The starting nanobody sat against its target, an ASCH domain-containing protein from the Terrabacteria group, using its framework face as well as its CDR loops. All structures and binding effects described here were computed, and would need confirming by experiment.

Target sequence: MYGLIMIKDYLDEILDGKKAFDARCYSTNKRGTIALVDSKKSSIVGLVDLIGVHPISVDEYCKWHATGKRAGMVFQVEDDDSVFYAYDFINPRRLARPIKITKTGRVWTAIDDSVKKEFIFQQRLF

Starting nanobody: EVQLVESGGGLVQAGGSLRLSCVASGITLSGNTLAWYRQPPGNERDWVATISGGKTYYADSVKGRFTVSRDNAKNTLYLQMNSLEPEDTATYYCWDPWGIIWGQGTLVTVSS

Here is the predicted structure of the unmutated complex.
């Protein structure tokens, strides 16, 4: 299983049901259940199901970042070649307690089997 | 209450055409990014097409055959499907990433 690393404010919007996507500069073939990882605290905060990845316009990408308070992101628009992507999510579920991890990447991190057992343990306590 | 309602599905022979509609209530679809997904029987949902900021994007499997559009006056998203193939058989859903909802979907069955 993989975790998607993001700013706490953005993952909270997703987990609180205020939006069902994240916008990125690169596509991915990853699908199914993924963890949302707080970039600053290196902690898994919740889970989502990644159901689709599709292109979006540069204008929409910039508008979404402005609305999402990703202020100060400046992109040079290349009308012919600039493509950004929406990652579409369903089934947001917050963990009872965040799980500290060691990140193995900048955007994606591998989730160890010991951490996966902790998910199962937390679910059984509810 | 926000709702998305898909319609226009049915049984069609290979090579035929259908136009799907998605009518929104409780939200305005204009200016937003909207997508069509499909779920073939017994399979996961697949992305089909997106309309975003006046541009349109398509999955490779439907490019040249399907056209996504919207009518802001009717608050409606459309999917025009031409040259239908049996592999296009699926339940079709419209998706609003800000609304976080799915409709019931509309079934398209393409017979050979």

In sequential numbering, rather than an antibody scheme, the binder's Trp47, Thr50, Ser52 and Tyr57 followed the target from His54 to Ser57, mostly a strand. Thr33 in CDR1 met the target helix carrying Glu60 and Trp64. In CDR3, Pro97, Trp98 and Ile100 lay around target Lys19, Ala20 and Phe21, while the binder's Tyr37 and Trp95 hydrogen-bonded to target Asp88. Each design was compared with its parent, the best design up to that point.

The first design combined T33I and T50R, replacing threonines that hydrogen-bonded to target Glu60 and His54, respectively. It was predicted to bind far worse, with no reliable placement on the target. Isoleucine lacks a hydroxyl and arginine is much longer than threonine, so either could have spoiled a close polar contact.

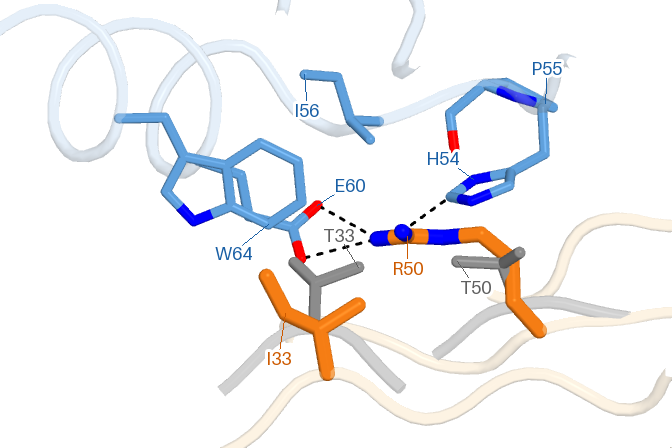
T50R and T33I, with old side chains in gray and new ones in orange, beside target His54, Glu60 and Trp64 in blue. These views use one predicted model apiece and draw its polar contacts as dashes; the text follows the consensus of the predictions, so the two can differ.

Next came G31N and S52R. Gly31 had only grazed target Glu60 and Lys63, whereas Ser52 rested on target Ile56 and hydrogen-bonded to Ser57, including its backbone. Predicted binding was far worse, and the complex was ill defined. Arginine probably could not fit where serine had approached so closely, though G31N may have contributed.

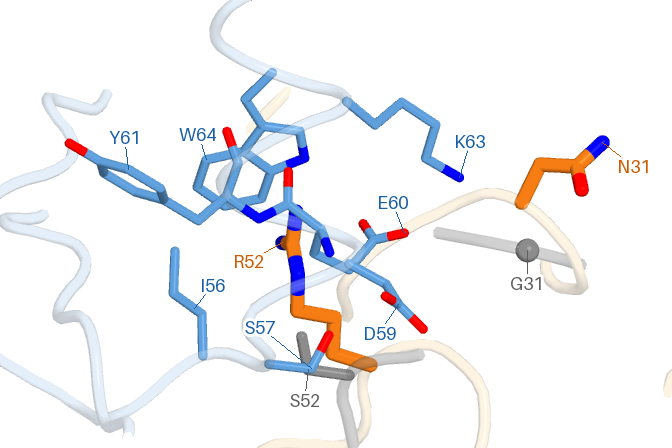
S52R and G31N, laid onto the parent's pose, near target Ile56, Ser57, Glu60 and Lys63.

G31A, S52T, G53N and Y57N changed two glycines at the edge of the interface, that same serine, and the tyrosine covering target Pro55 and Ile56. This design was predicted to bind far worse and found no convincing position. Losing the aromatic cover was one plausible cause among several.

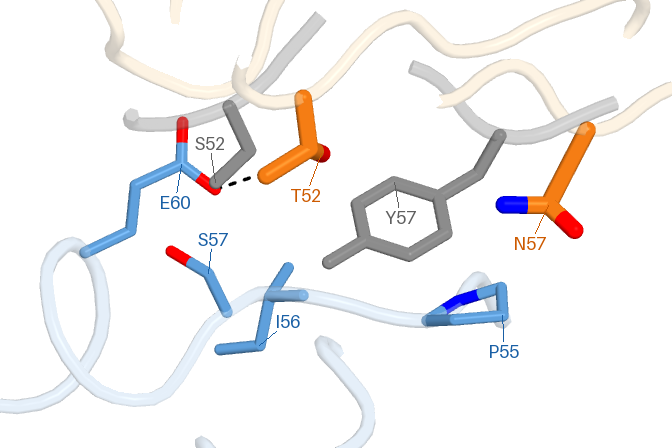
S52T and Y57N beside target Pro55, Ile56, Ser57 and Glu60.

Another design carried G31Y, T50V, K55R and I100F. Of the old residues, Thr50 bonded to target His54 and Ile100 leaned on target Gly17, Lys19 and Ala20; the others made little contact. Binding was computed to be far worse, leaving no trustworthy structure. Valine keeps threonine's shape without its hydrogen bond, and the added rings may have caused crowding.

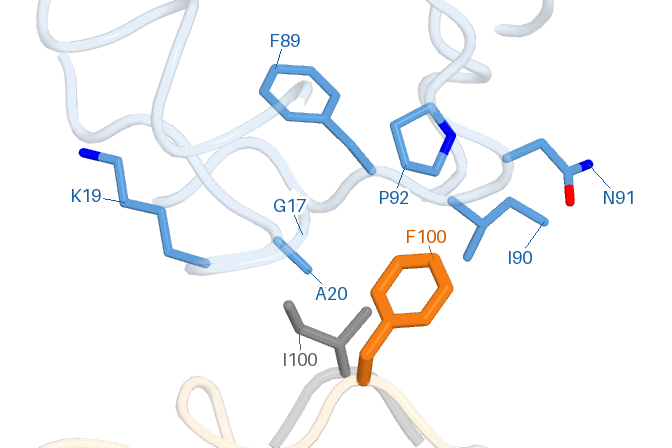
I100F, superimposed on the parent's pose, with target Gly17, Lys19, Ala20 and Ile90.

T50N and Y57L altered the CDR2 residues lying along target His54, Pro55 and Ile56. The pair was predicted to bind far worse and could not be placed with confidence. Keeping one position polar and the other hydrophobic was apparently not enough, suggesting that shape mattered along this strand.

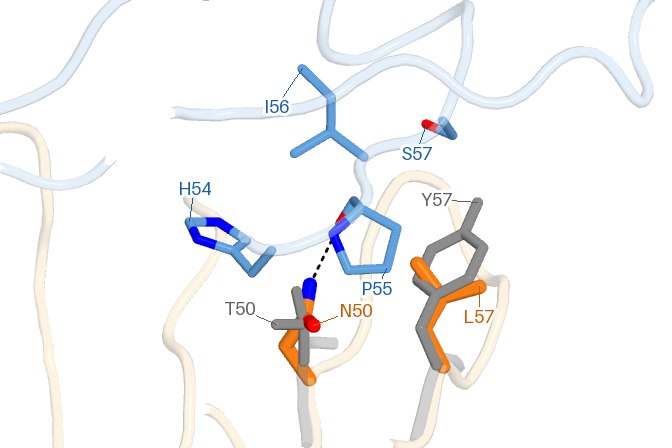
Y57L and T50N along target His54 to Ser57.

T50H, G53D, Y57Q and P97T were tried together. Besides the CDR2 contacts with target His54 to Ser57, they affected Pro97, which nestled against target Phe21 and Trp64 and made a backbone hydrogen bond to Ala20. The prediction was for far worse binding, without a settled pose. Proline's ring may have held CDR3 in shape, but its role was not isolated.

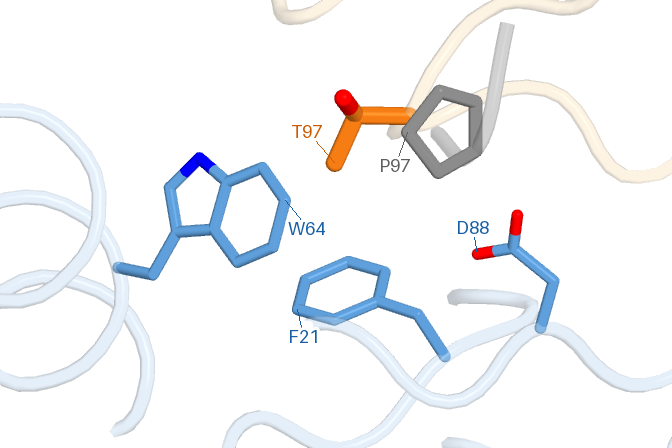
P97T, laid onto the parent's pose, with target Phe21, Trp64 and Asp88.

A35V and Y57M replaced an alanine that just reached target His54 and the tyrosine over target Pro55 and Ile56. This design was predicted to bind worse. Val35 now pressed on His54 and Met57 kept the tyrosine's partners, but the binder's Thr50 lost its hydrogen bond to His54. Binder Ser52 gained a bond to target Glu60 while losing its hold on Ile56 and the Ser57 backbone. The new packing seemed to have nudged CDR2 out of position.

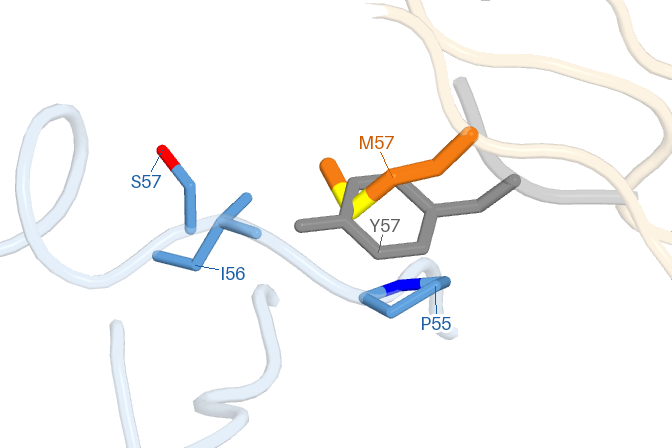
Y57M beside target Pro55, Ile56 and Ser57.

S52F and W98F put phenylalanine in place of the serine bonded to target Ser57 and the tryptophan against target Lys19, Phe21 and Trp64. Modelled binding was far worse, with no dependable complex. A ring at position 52 could not supply serine's side-chain hydrogen bonding, and the smaller ring at 98 probably covered less surface.

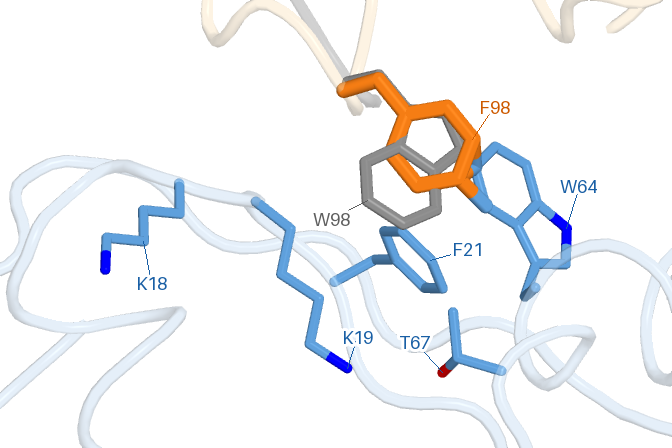
W98F among target Lys19, Phe21, Trp64 and Thr67.

T33A, P97E, W98F and I100Y changed the threonine bonded to target Glu60 and the CDR3 residues around target Lys19 to Phe21. The design was predicted to bind far worse, and its placement was uncertain. Putting glutamate's charge against target Phe21 and Trp64 may have been costly, as may removing the threonine hydroxyl.

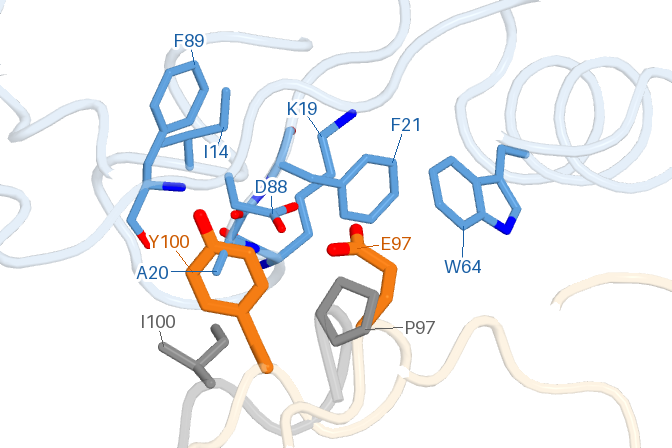
I100Y and P97E, overlaid on the parent's pose, near target Lys19, Ala20, Phe21 and Trp64.

Y57F, W98R, G99L and I100G came next. Tyr57 had covered target Pro55 and Ile56, Trp98 and Ile100 had both touched the target loop around Lys19, and Gly99 had no regular partner. This combination was predicted to bind better and became the parent. Phe57 kept the strand contacts, suggesting that the tyrosine hydroxyl was dispensable. Arg98 retained only target Trp64, Leu99 and Gly100 skimmed target Ala20, and binder Asn32 gained a hydrogen bond to target Lys63. With CDR3 touching less, the contacts did not readily explain the gain; glycine may have let the loop relax.

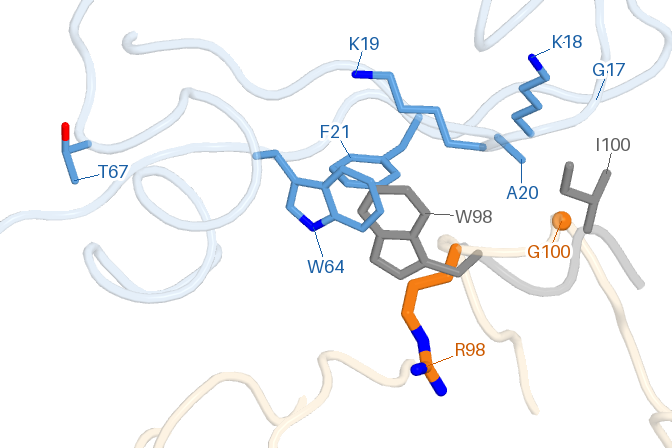
W98R and I100G with target Gly17, Lys19, Ala20, Phe21 and Trp64.

On that parent, T28S changed a residue with no lasting target contact, and R98W replaced the arginine resting on target Trp64. Predicted binding was better, and both edits were carried forward. Trp98 lay against target Lys19, Phe21, Glu60, Lys63, Trp64 and Thr67 and hydrogen-bonded to Glu60, although binder Asn32 lost its bond to Lys63. The indole, a broad surface with a hydrogen-bond donor, was the likelier source of the gain, but T28S was not tested separately.

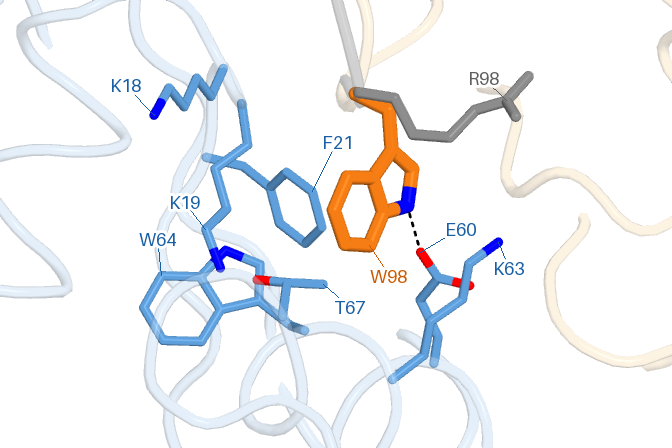
R98W among target Lys19, Phe21, Glu60, Lys63, Trp64 and Thr67.

T50H, F57T, P97I and G100F followed. In the new parent, Thr50 bonded to target His54, Phe57 covered target Pro55, Ile56 and Val83, Pro97 paired with the backbone of target Ala20, and Gly100 brushed that alanine. The design was predicted to bind far worse, with no credible arrangement. Disturbing CDR2 and CDR3 together probably left too little to anchor it.

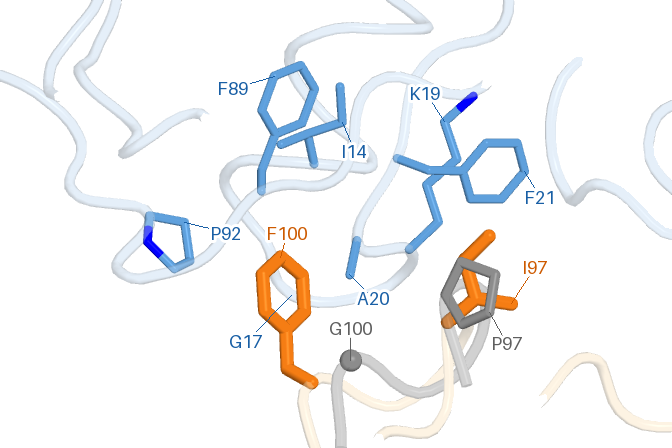
G100F and P97I near target Gly17, Lys19, Ala20 and Phe21.

T33A, G53S, F57L and W98N replaced the threonine and tryptophan bonded to target Glu60, a glycine near target Ser57, and the ring over target Pro55. Far worse binding was predicted, and no clear pose emerged. The smaller side chains likely gave up both packing and hydrogen bonds to the glutamate.

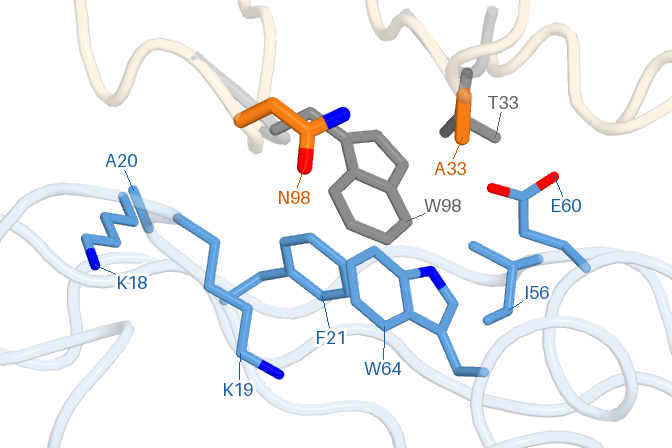
W98N and T33A with target Lys19, Phe21, Glu60 and Trp64.

In T50H, S52N, F57Y and W98L, the first three edits fell on residues facing target His54 to Ser57, and the fourth on the indole against target Phe21 and Trp64. The computed binding was far worse, with the orientation unresolved. Tyrosine had been accommodated at position 57 in the starting design, so the other edits were the stronger suspects.

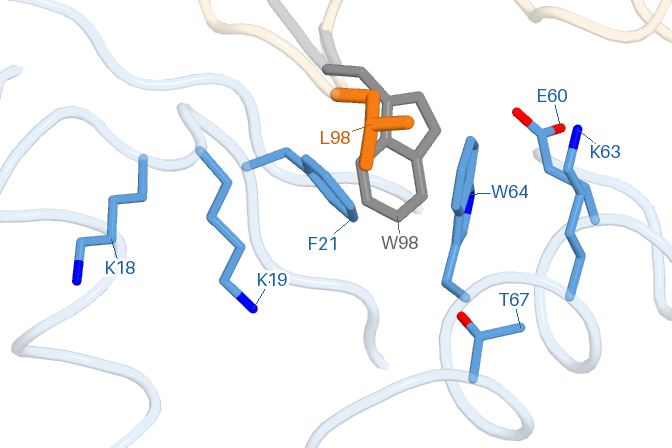
W98L among target Lys19, Phe21, Glu60 and Trp64.

F57M and W98D exchanged the aromatic residues lying on target Pro55 and Trp64, respectively. This design was predicted to bind far worse and gave no reliable interface. Aspartate would have brought a negative charge near target Glu60 while covering little of the neighbouring rings, a likely penalty on top of any from Met57.

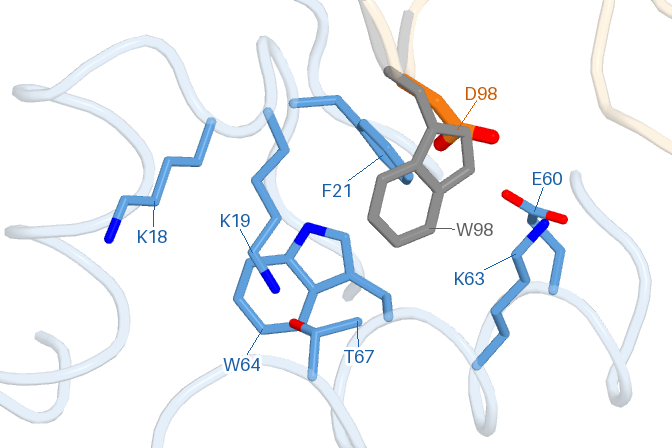
W98D, laid onto the parent's pose, near target Phe21, Glu60, Lys63 and Trp64.

S52N, K55R, F57Y and P97D involved the serine bonded to target Ser57, a lysine that by now formed a salt bridge with target Asp81, the ring over target Pro55, and the proline against target Phe21. Binding was expected to be far worse, and the pose was doubtful. K55R and F57Y were conservative, so losing the serine or proline seemed the more probable cause.

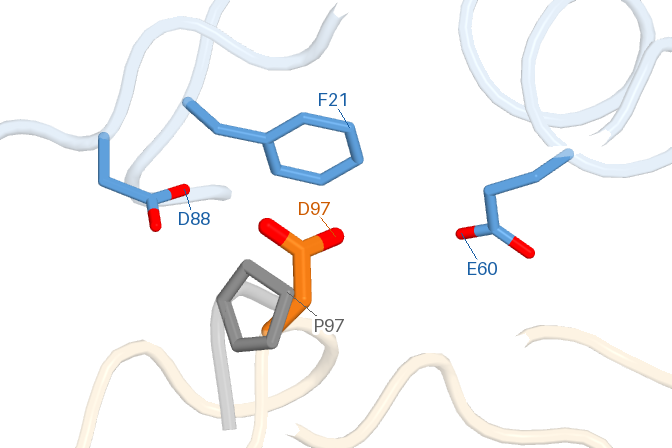
P97D, superimposed on the parent's pose, with target Phe21, Glu60 and Asp88.

F57L and W98M put nonaromatic hydrophobic residues where rings had met target Pro55 and Ile56, and target Phe21 and Trp64. The pair was predicted to bind far worse, with no well-defined complex. Hydrophobicity alone apparently could not replace a flat ring at one or both sites.

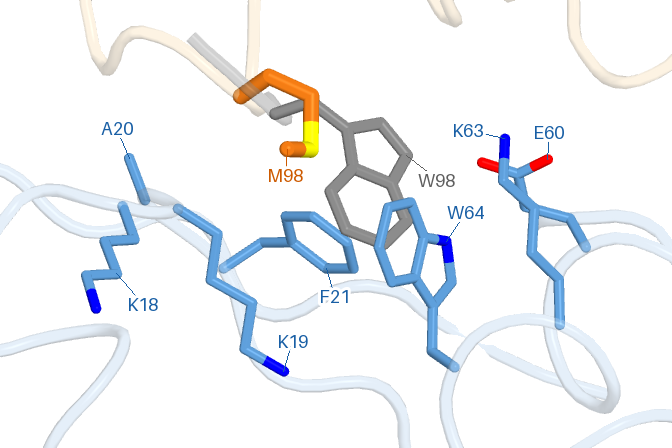
W98M beside target Lys19, Phe21, Glu60 and Trp64.

L29I, G53S, G54S and G100I changed residues with little direct contact: Gly53 grazed target Ser57, Gly100 grazed target Ala20, and the others had no consistent partner. The design was predicted to bind worse. Ser53 gained a hydrogen bond to target Asp59, Ile100 settled on target Lys18, Lys19 and Ala20, and binder Tyr37 reached target Ile51. However, binder Pro97 lost its backbone bond to Ala20, and binder Trp95 left target Ile90. Bulk at position 100 may have displaced CDR3, although isoleucine had coexisted with both contacts at the start, so any such effect depended on the surrounding sequence.

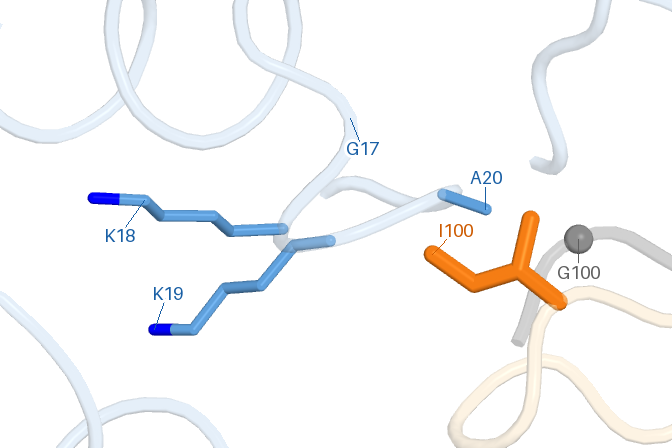
G100I beside target Gly17, Lys18, Lys19 and Ala20.

The best design overall was therefore the one made by T28S and R98W. It differed from the start by T28S, Y57F, G99L and I100G, had a confidently modelled interface, and was predicted to bind far better than the starting nanobody.

Final nanobody: EVQLVESGGGLVQAGGSLRLSCVASGISLSGNTLAWYRQPPGNERDWVATISGGKTFYADSVKGRFTVSRDNAKNTLYLQMNSLEPEDTATYYCWDPWLGIWGQGTLVTVSS

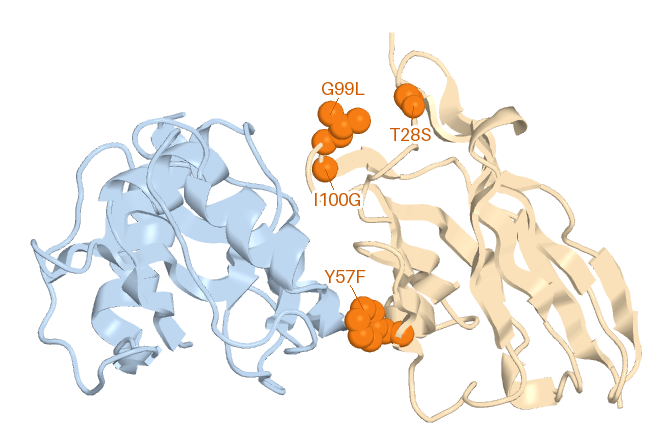
The whole final complex, with the target in pale blue, the binder in pale orange and side chains that differ from the start as orange spheres.

For this target, the predictions favored small hydroxyl side chains at binder positions 33, 50 and 52, hydrogen-bonding to target Glu60, His54 and Ser57, respectively. They favored an aromatic ring at 57 over target Pro55 and Ile56, proline at 97 with its backbone paired to target Ala20, and tryptophan at 98 spanning target Phe21 and the helix, although arginine there was tolerated in one combination. Leucine at 99 and glycine at 100 were favored as part of a group of edits. The binder's Tyr37, Trp47, Trp95 and Trp102 supplied further aromatic contacts but were never varied, and its Lys55 added a salt bridge to target Asp81.

Because edits always came in groups, these preferences were inferences. On that footing, the predictions argued against enlarging binder positions 50 and 52, removing the ring at 57, replacing Pro97, putting smaller or acidic residues at 98, or placing a ring at 100. Extra contacts were not favored when they came at the expense of hydrogen bonds to the target's backbone.